The target is an AtzH-like domain-containing protein from Actinoplanes, possibly one domain of a larger chain. The site spans a helical face near its N-terminus and a neighbouring stretch of strand and loop. The binder is a nanobody, numbered sequentially rather than by an antibody scheme. All structures and binding outcomes here are computed, not measured in the lab.

Target sequence: MDADVIAEVGTAFEAYEKALIRNDVDAIIGFFAGDAVRYGLADMQIGLEEQRRWRLAQPPLPPGRRLKDTIIQAYGPDVAVVNTLFGYPGSEVLGRQSQTWVRLPEGWRIVAAHVSEPRGQPT

Starting nanobody: QVQLVESGGGLVQPGRSLRLSCAASGYKGTILYMAWYRQAPGKQRELVASIFIGGDADYADSVKGRFTISRDNGKNTVYLQMNSLKPEDTAVYYCNVDFGSYWGQGTQVTVSS

The nanobody's CDR1 lies against target Phe13, Asp69, Thr70 and Ile72. CDR2 meets the helix at Gly10, Glu14 and Lys18, and CDR3 follows Arg66 to Asp69. Every mutation is made in the binder and compared with the baseline, the best design so far.

Trial 1. Is predicted binding impaired by p.Tyr27Asn in CDR1 together with p.Phe52Thr in CDR2?

Prediction: Yes, it is impaired. Tyr27 hydrogen-bonds to the backbone of target Asp69, whereas the shorter Asn makes no lasting contact. Thr52 keeps the contact with target Glu14 but loses the one with Lys18. Elsewhere, binder Tyr33 and Ser101 gain hydrogen bonds while Thr30 slips off target Ile72. Neither mutation can be blamed alone.

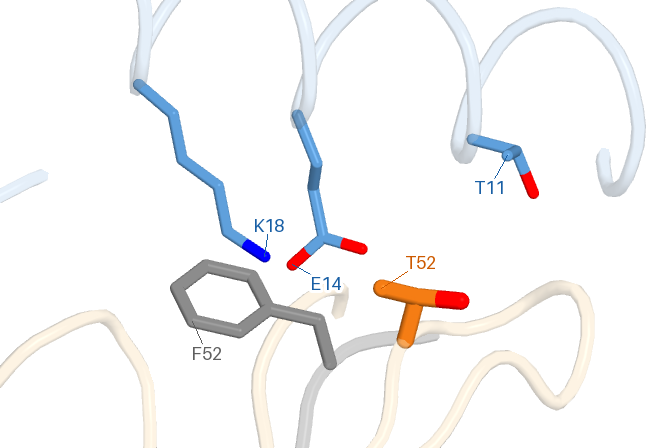
The p.Phe52Thr mutation beside target Thr11, Glu14 and Lys18, with the old side chain gray, the new one orange and target residues blue. Only one of the repeated predictions is pictured each time, with dashes for its possible hydrogen bonds; the text follows the consensus of the predictions, so the two can differ.

Trial 2. If you tried p.Leu32Gln in CDR1, what outcome for binding would you anticipate?

Prediction: A large decline. Leu32 rests against target Phe13 and Thr70, and with Gln the binder cannot be placed reliably. A polar amide probably suits this hydrophobic patch poorly, since burying it costs hydrogen bonds to water.

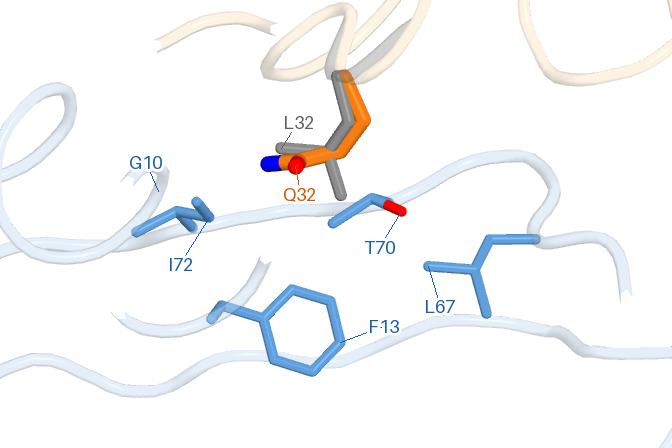
The p.Leu32Gln variant laid onto the baseline pose, near target Phe13, Leu67, Thr70 and Ile72.

Trial 3. Is this binder improved by p.Asp56His in CDR2?

Prediction: It appears not; binding worsens. Asp56 forms a salt bridge with target Lys18, although it also sits near the like charge of Glu14. His only grazes Lys18, suggesting that the salt bridge is worth more than relief from that repulsion.

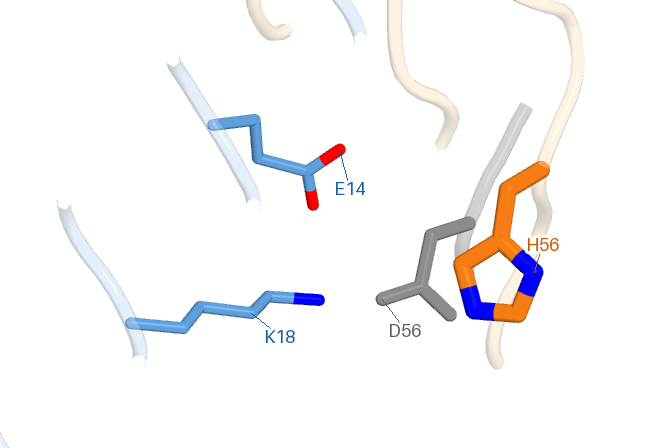
The p.Asp56His mutation beside target Glu14 and Lys18.

Trial 4. Is the modelled effect of p.Leu32Gln in CDR1 plus p.Ile53Arg in CDR2 on affinity positive, negative, or null?

Prediction: Strongly negative. Leu32's contacts with target Phe13 and Thr70 and Ile53's with Gly10 give way to an uncertain pose. Gln32 is this damaging alone, so the trial says little about Arg53.

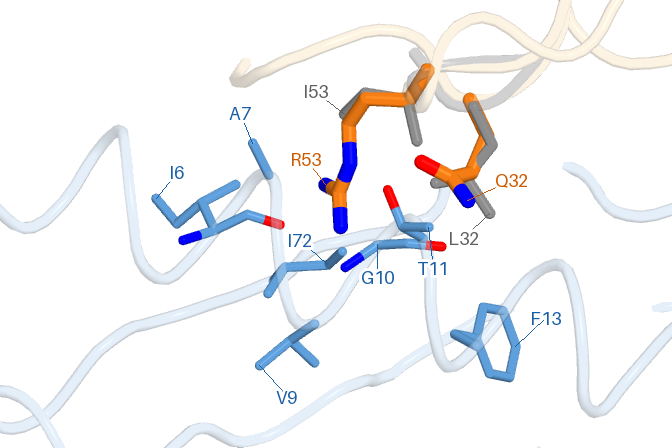
The p.Leu32Gln and p.Ile53Arg variant laid onto the baseline pose, near target Ala7, Gly10, Phe13 and Ile72.

Trial 5. If we make p.Asp98Glu in CDR3, do we lose predicted affinity?

Prediction: Yes, affinity falls. Asp98 lies against target Lys68 and hydrogen-bonds to the backbone of Asp69, despite the nearby like charge. With Glu, the binder adopts a different pose, forming a salt bridge to target Arg109. The charge is unchanged, so the extra methylene may spoil the original fit.

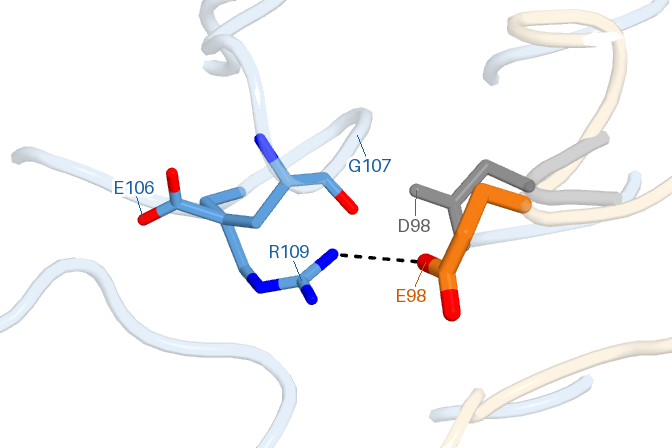
The p.Asp98Glu mutation near target Glu106, Gly107 and Arg109, with the old binder laid onto the new pose.

Trial 6. Is predicted binding impaired by p.Asp56Ile in CDR2?

Prediction: Yes, it weakens. Ile cannot replace the salt bridge to target Lys18, and it merely brushes that residue and Glu14. As with His, losing the negative charge is the likely cost.

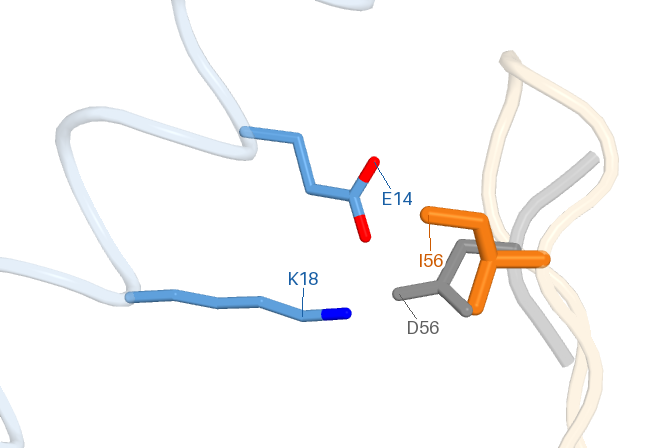
The p.Asp56Ile mutation beside target Glu14 and Lys18.

Trial 7. If you tried p.Tyr27Trp in CDR1, what outcome for binding would you anticipate?

Prediction: A steep decline. Tyr27 hydrogen-bonds to the backbone of target Asp69, while the Trp variant finds no dependable placement. Trp is bulkier and lacks the hydroxyl, so aromatic character alone seems insufficient.

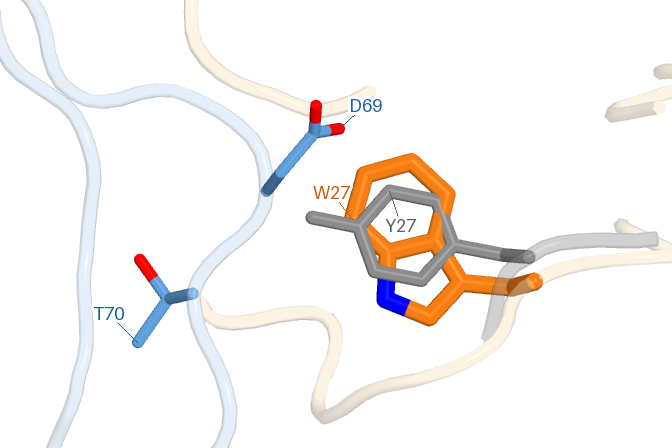
The p.Tyr27Trp mutation beside target Asp69 and Thr70.

Trial 8. Is this binder improved by p.Ile53Phe in CDR2?

Prediction: It appears so. Where Ile sits against target Gly10, Phe reaches Ala7, and the backbones of binder residues 53 and 54 now hydrogen-bond to target Glu14. Small residues leave this part of the helix open, and a flat ring may cover it better while settling the loop. This design becomes the baseline.

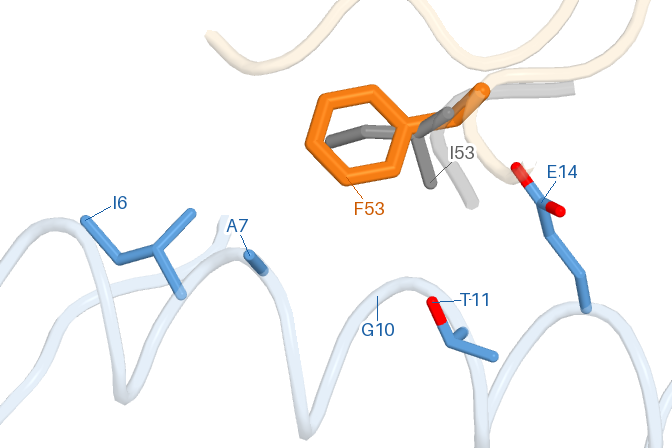
The p.Ile53Phe mutation beside target Ile6, Ala7, Gly10, Thr11 and Glu14.

Trial 9. Is the modelled effect of p.Asp56Pro in CDR2 on affinity positive, negative, or null?

Prediction: Strongly negative. The salt bridge to target Lys18 dwindles to a glancing contact, and binder Tyr27 loses a hydrogen bond that the baseline makes to the backbone of target Thr70. Besides removing the charge, proline restricts the backbone and may distort the loop.

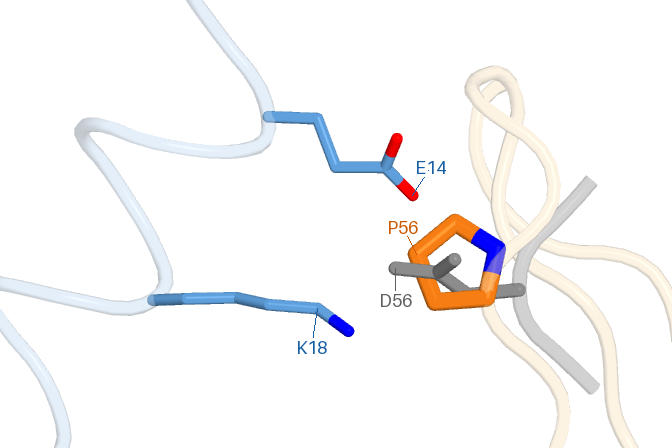
The p.Asp56Pro mutation beside target Glu14 and Lys18.

Trial 10. If we make p.Gly29Ile and p.Thr30Gln in CDR1, do we lose predicted affinity?

Prediction: Yes, it drops. Gly29 hardly meets the target, whereas Ile presses against Asp69 and Ile71. Gln30 keeps Thr's backbone hydrogen bond with target Thr70 and its contact with Ile72, and adds Ile6. However, binder Tyr27 loses both hydrogen bonds and Phe99 leaves target Leu67. The added bulk may displace more useful contacts.

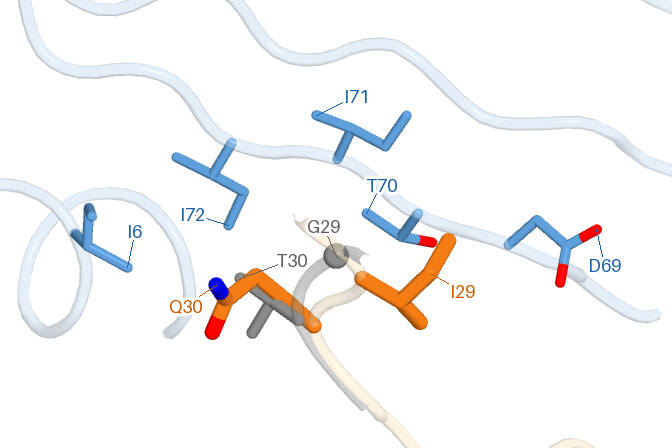
The p.Gly29Ile and p.Thr30Gln mutations beside target Ile6 and Asp69 to Ile72.

Trial 11. Is predicted binding impaired by p.Phe53Arg in CDR2?

Prediction: Yes, severely. Phe53 covers target Ala7 and bonds to Glu14 through its backbone, but with Arg no clear pose emerges. Even with acidic Glu14 nearby, this spot seems to prefer a nonpolar side chain.

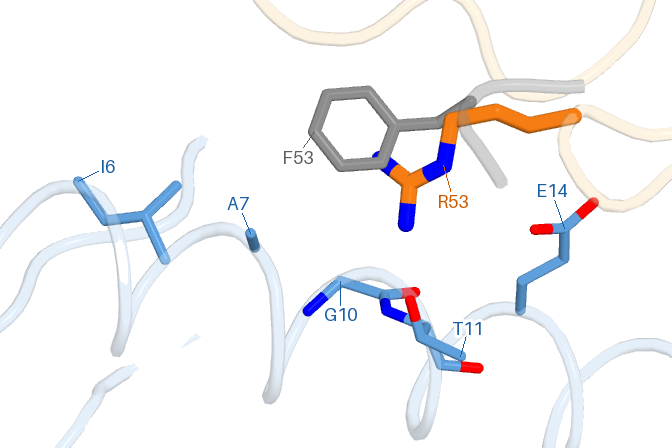
The p.Phe53Arg mutation beside target Ala7, Gly10, Thr11 and Glu14.

Trial 12. If you tried p.Phe99Tyr with p.Tyr102Asp in CDR3, what outcome for binding would you anticipate?

Prediction: A large decline. Phe99 lies on target Arg66 and Leu67, while Tyr102 leans on Lys68 and hydrogen-bonds to Asp69. The variant's placement is unreliable. Asp102 removes a ring and could bring a negative charge near Asp69, but its effect cannot be separated from that of Tyr99.

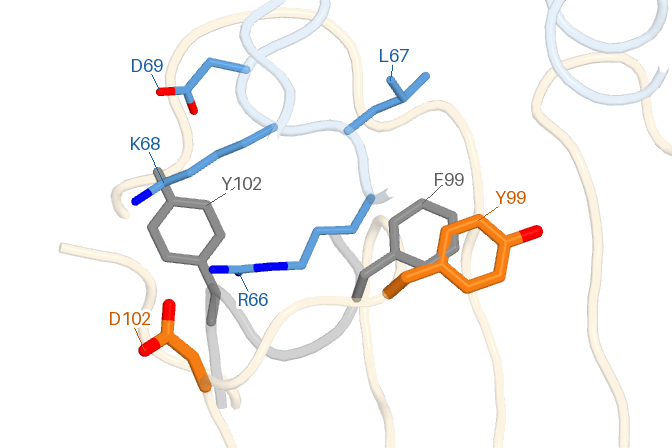
The p.Phe99Tyr and p.Tyr102Asp mutations beside target Arg66 to Asp69.

Trial 13. Is this binder improved by p.Phe52Leu with p.Gly54Ser in CDR2?

Prediction: It appears so. Leu52 stays against target Glu14, though it gives up Phe's contact with Lys18. Ser54 keeps the backbone hydrogen bond to Glu14 and adds another through its hydroxyl, a good partner for a carboxylate. That bond may help, but neither mutation is tested alone. Both join the baseline.

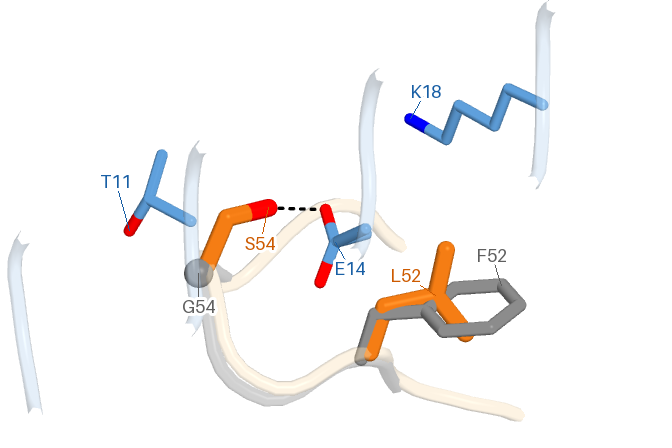
The p.Phe52Leu and p.Gly54Ser mutations beside target Thr11, Glu14 and Lys18.

Trial 14. Is the modelled effect of p.Thr30Val in CDR1 plus p.Ser101Asp in CDR3 on affinity positive, negative, or null?

Prediction: Strongly negative. Val30 retains the contacts with target Thr70 and Ile72. Asp101 stays against target Lys68, as Ser does, and even gains a salt bridge to it, while binder Phe99 loses Leu67. These contacts do not readily explain so large a drop.

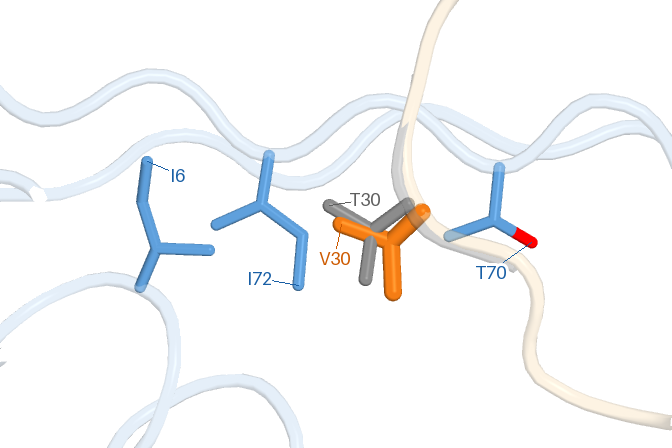
The p.Thr30Val mutation beside target Ile6, Thr70 and Ile72.

Trial 15. If we make p.Gly29Thr in CDR1 and p.Phe99Val in CDR3, do we lose predicted affinity?

Prediction: Yes, affinity falls. Thr29 gains a contact with target Asp69, but binder Tyr27 loses its hydrogen bond there, as in trial 10. The smaller Val99 only skims target Arg66 and misses Leu67. Crowding at 29, lost coverage at 99, or both could be responsible.

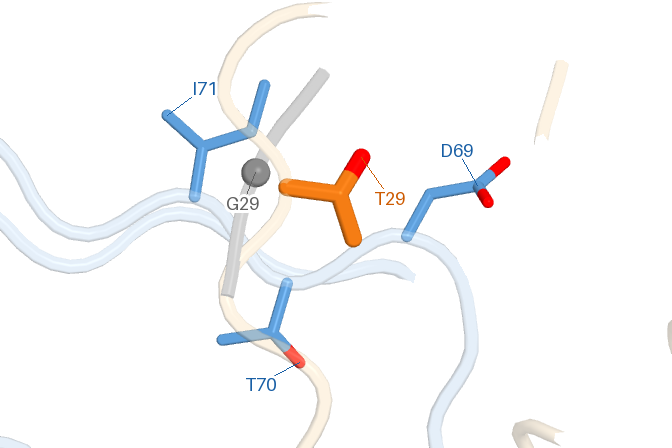
The p.Gly29Thr mutation beside target Asp69, Thr70 and Ile71.

Trial 16. Is predicted binding impaired by p.Thr30Val alone in CDR1?

Prediction: No, it is essentially preserved. Val resembles Thr in shape and keeps both the backbone hydrogen bond with target Thr70 and the contact with Ile72. The hydroxyl therefore seems dispensable, which points to Asp101 as the likely problem in trial 14. The baseline keeps Thr30.

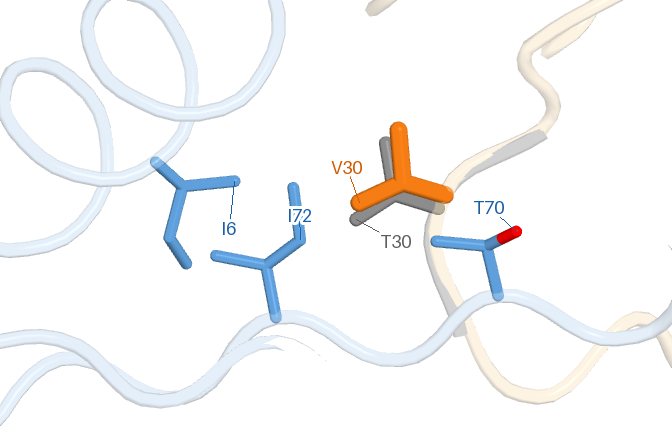
The p.Thr30Val mutation beside target Ile6, Thr70 and Ile72.

Trial 17. If you tried p.Ala57Thr in CDR2 with p.Phe99Arg in CDR3, what outcome for binding would you anticipate?

Prediction: Essentially no change. Position 57 has no stable contact with either side chain. Arg99 loses target Leu67 but still lies along Arg66, to which binder Ser101 gains a hydrogen bond. Arginines can stack despite their like charges, which may explain the tolerance. Neither mutation is carried forward.

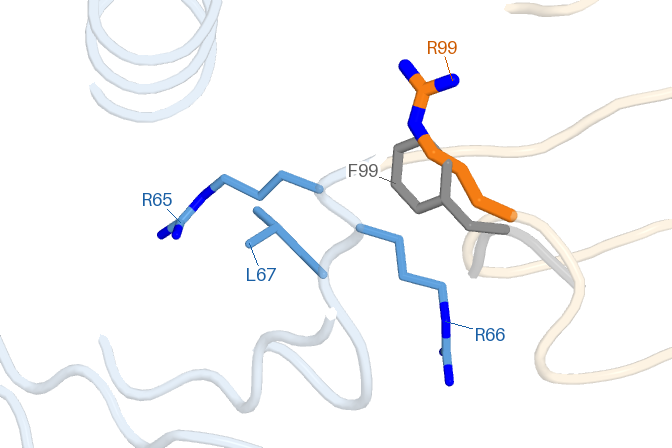
The p.Phe99Arg mutation beside target Arg65, Arg66 and Leu67.

Trial 18. Is this binder improved by p.Ser54Gln in CDR2 with p.Asp98Asn in CDR3?

Prediction: It appears not; binding worsens greatly. Ser54 bonds to target Glu14 and Asp98 engages Lys68 and Asp69, whereas the variant has no trustworthy pose. Gln may be too long, or Asn may lack a useful charge near Lys68; the trial cannot tell these apart.

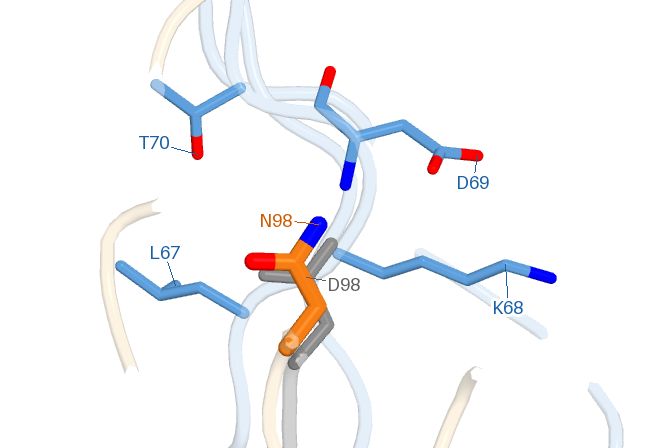
The p.Ser54Gln and p.Asp98Asn variant laid onto the baseline pose, showing position 98 near target Leu67 to Thr70.

The best design comes from trial 13 and carries p.Phe52Leu, p.Ile53Phe and p.Gly54Ser, all in CDR2. It is predicted to bind far better than the starting nanobody, with a confidently modelled interface.

Final nanobody: QVQLVESGGGLVQPGRSLRLSCAASGYKGTILYMAWYRQAPGKQRELVASILFSGDADYADSVKGRFTISRDNGKNTVYLQMNSLKPEDTAVYYCNVDFGSYWGQGTQVTVSS

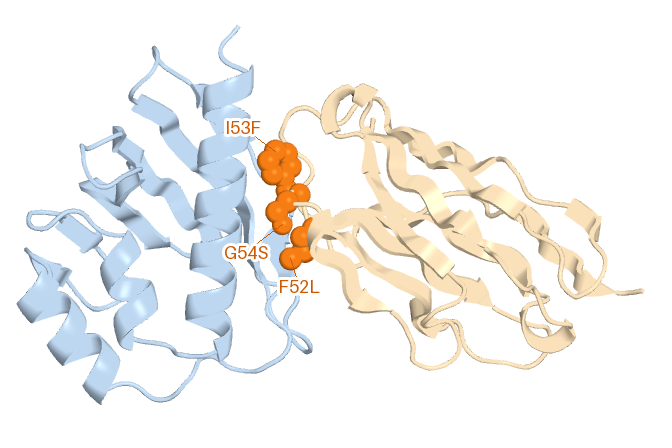
The whole final complex, with the target pale blue, the binder pale orange and side chains that differ from the start as orange spheres.

Along the target's helix, the predictions favor an aromatic ring at binder position 53 over Ala7 and Gly10, Leu52 and Ser54 as a pair around Glu14, and Asp56 opposite Lys18. In CDR1, they favor hydrophobic Leu32 against target Phe13 and Thr70, and Tyr27 bonding to the backbone of Asp69 and Thr70. Binder position 30 bonds through its backbone and accepts Thr or Val beside target Ile72. In CDR3, the favored design keeps the short Asp98, with Ser101 and Tyr102, around target Lys68 and Asp69, and a large side chain at 99 against Arg66.

The predictions argue against Gln at binder position 32, Arg at 53, Trp at 27, Glu at 98 and removing the charge at 56. Less certainly, because the evidence comes from paired mutations, they discourage enlarging Gly29 or placing Asp at 101 or 102.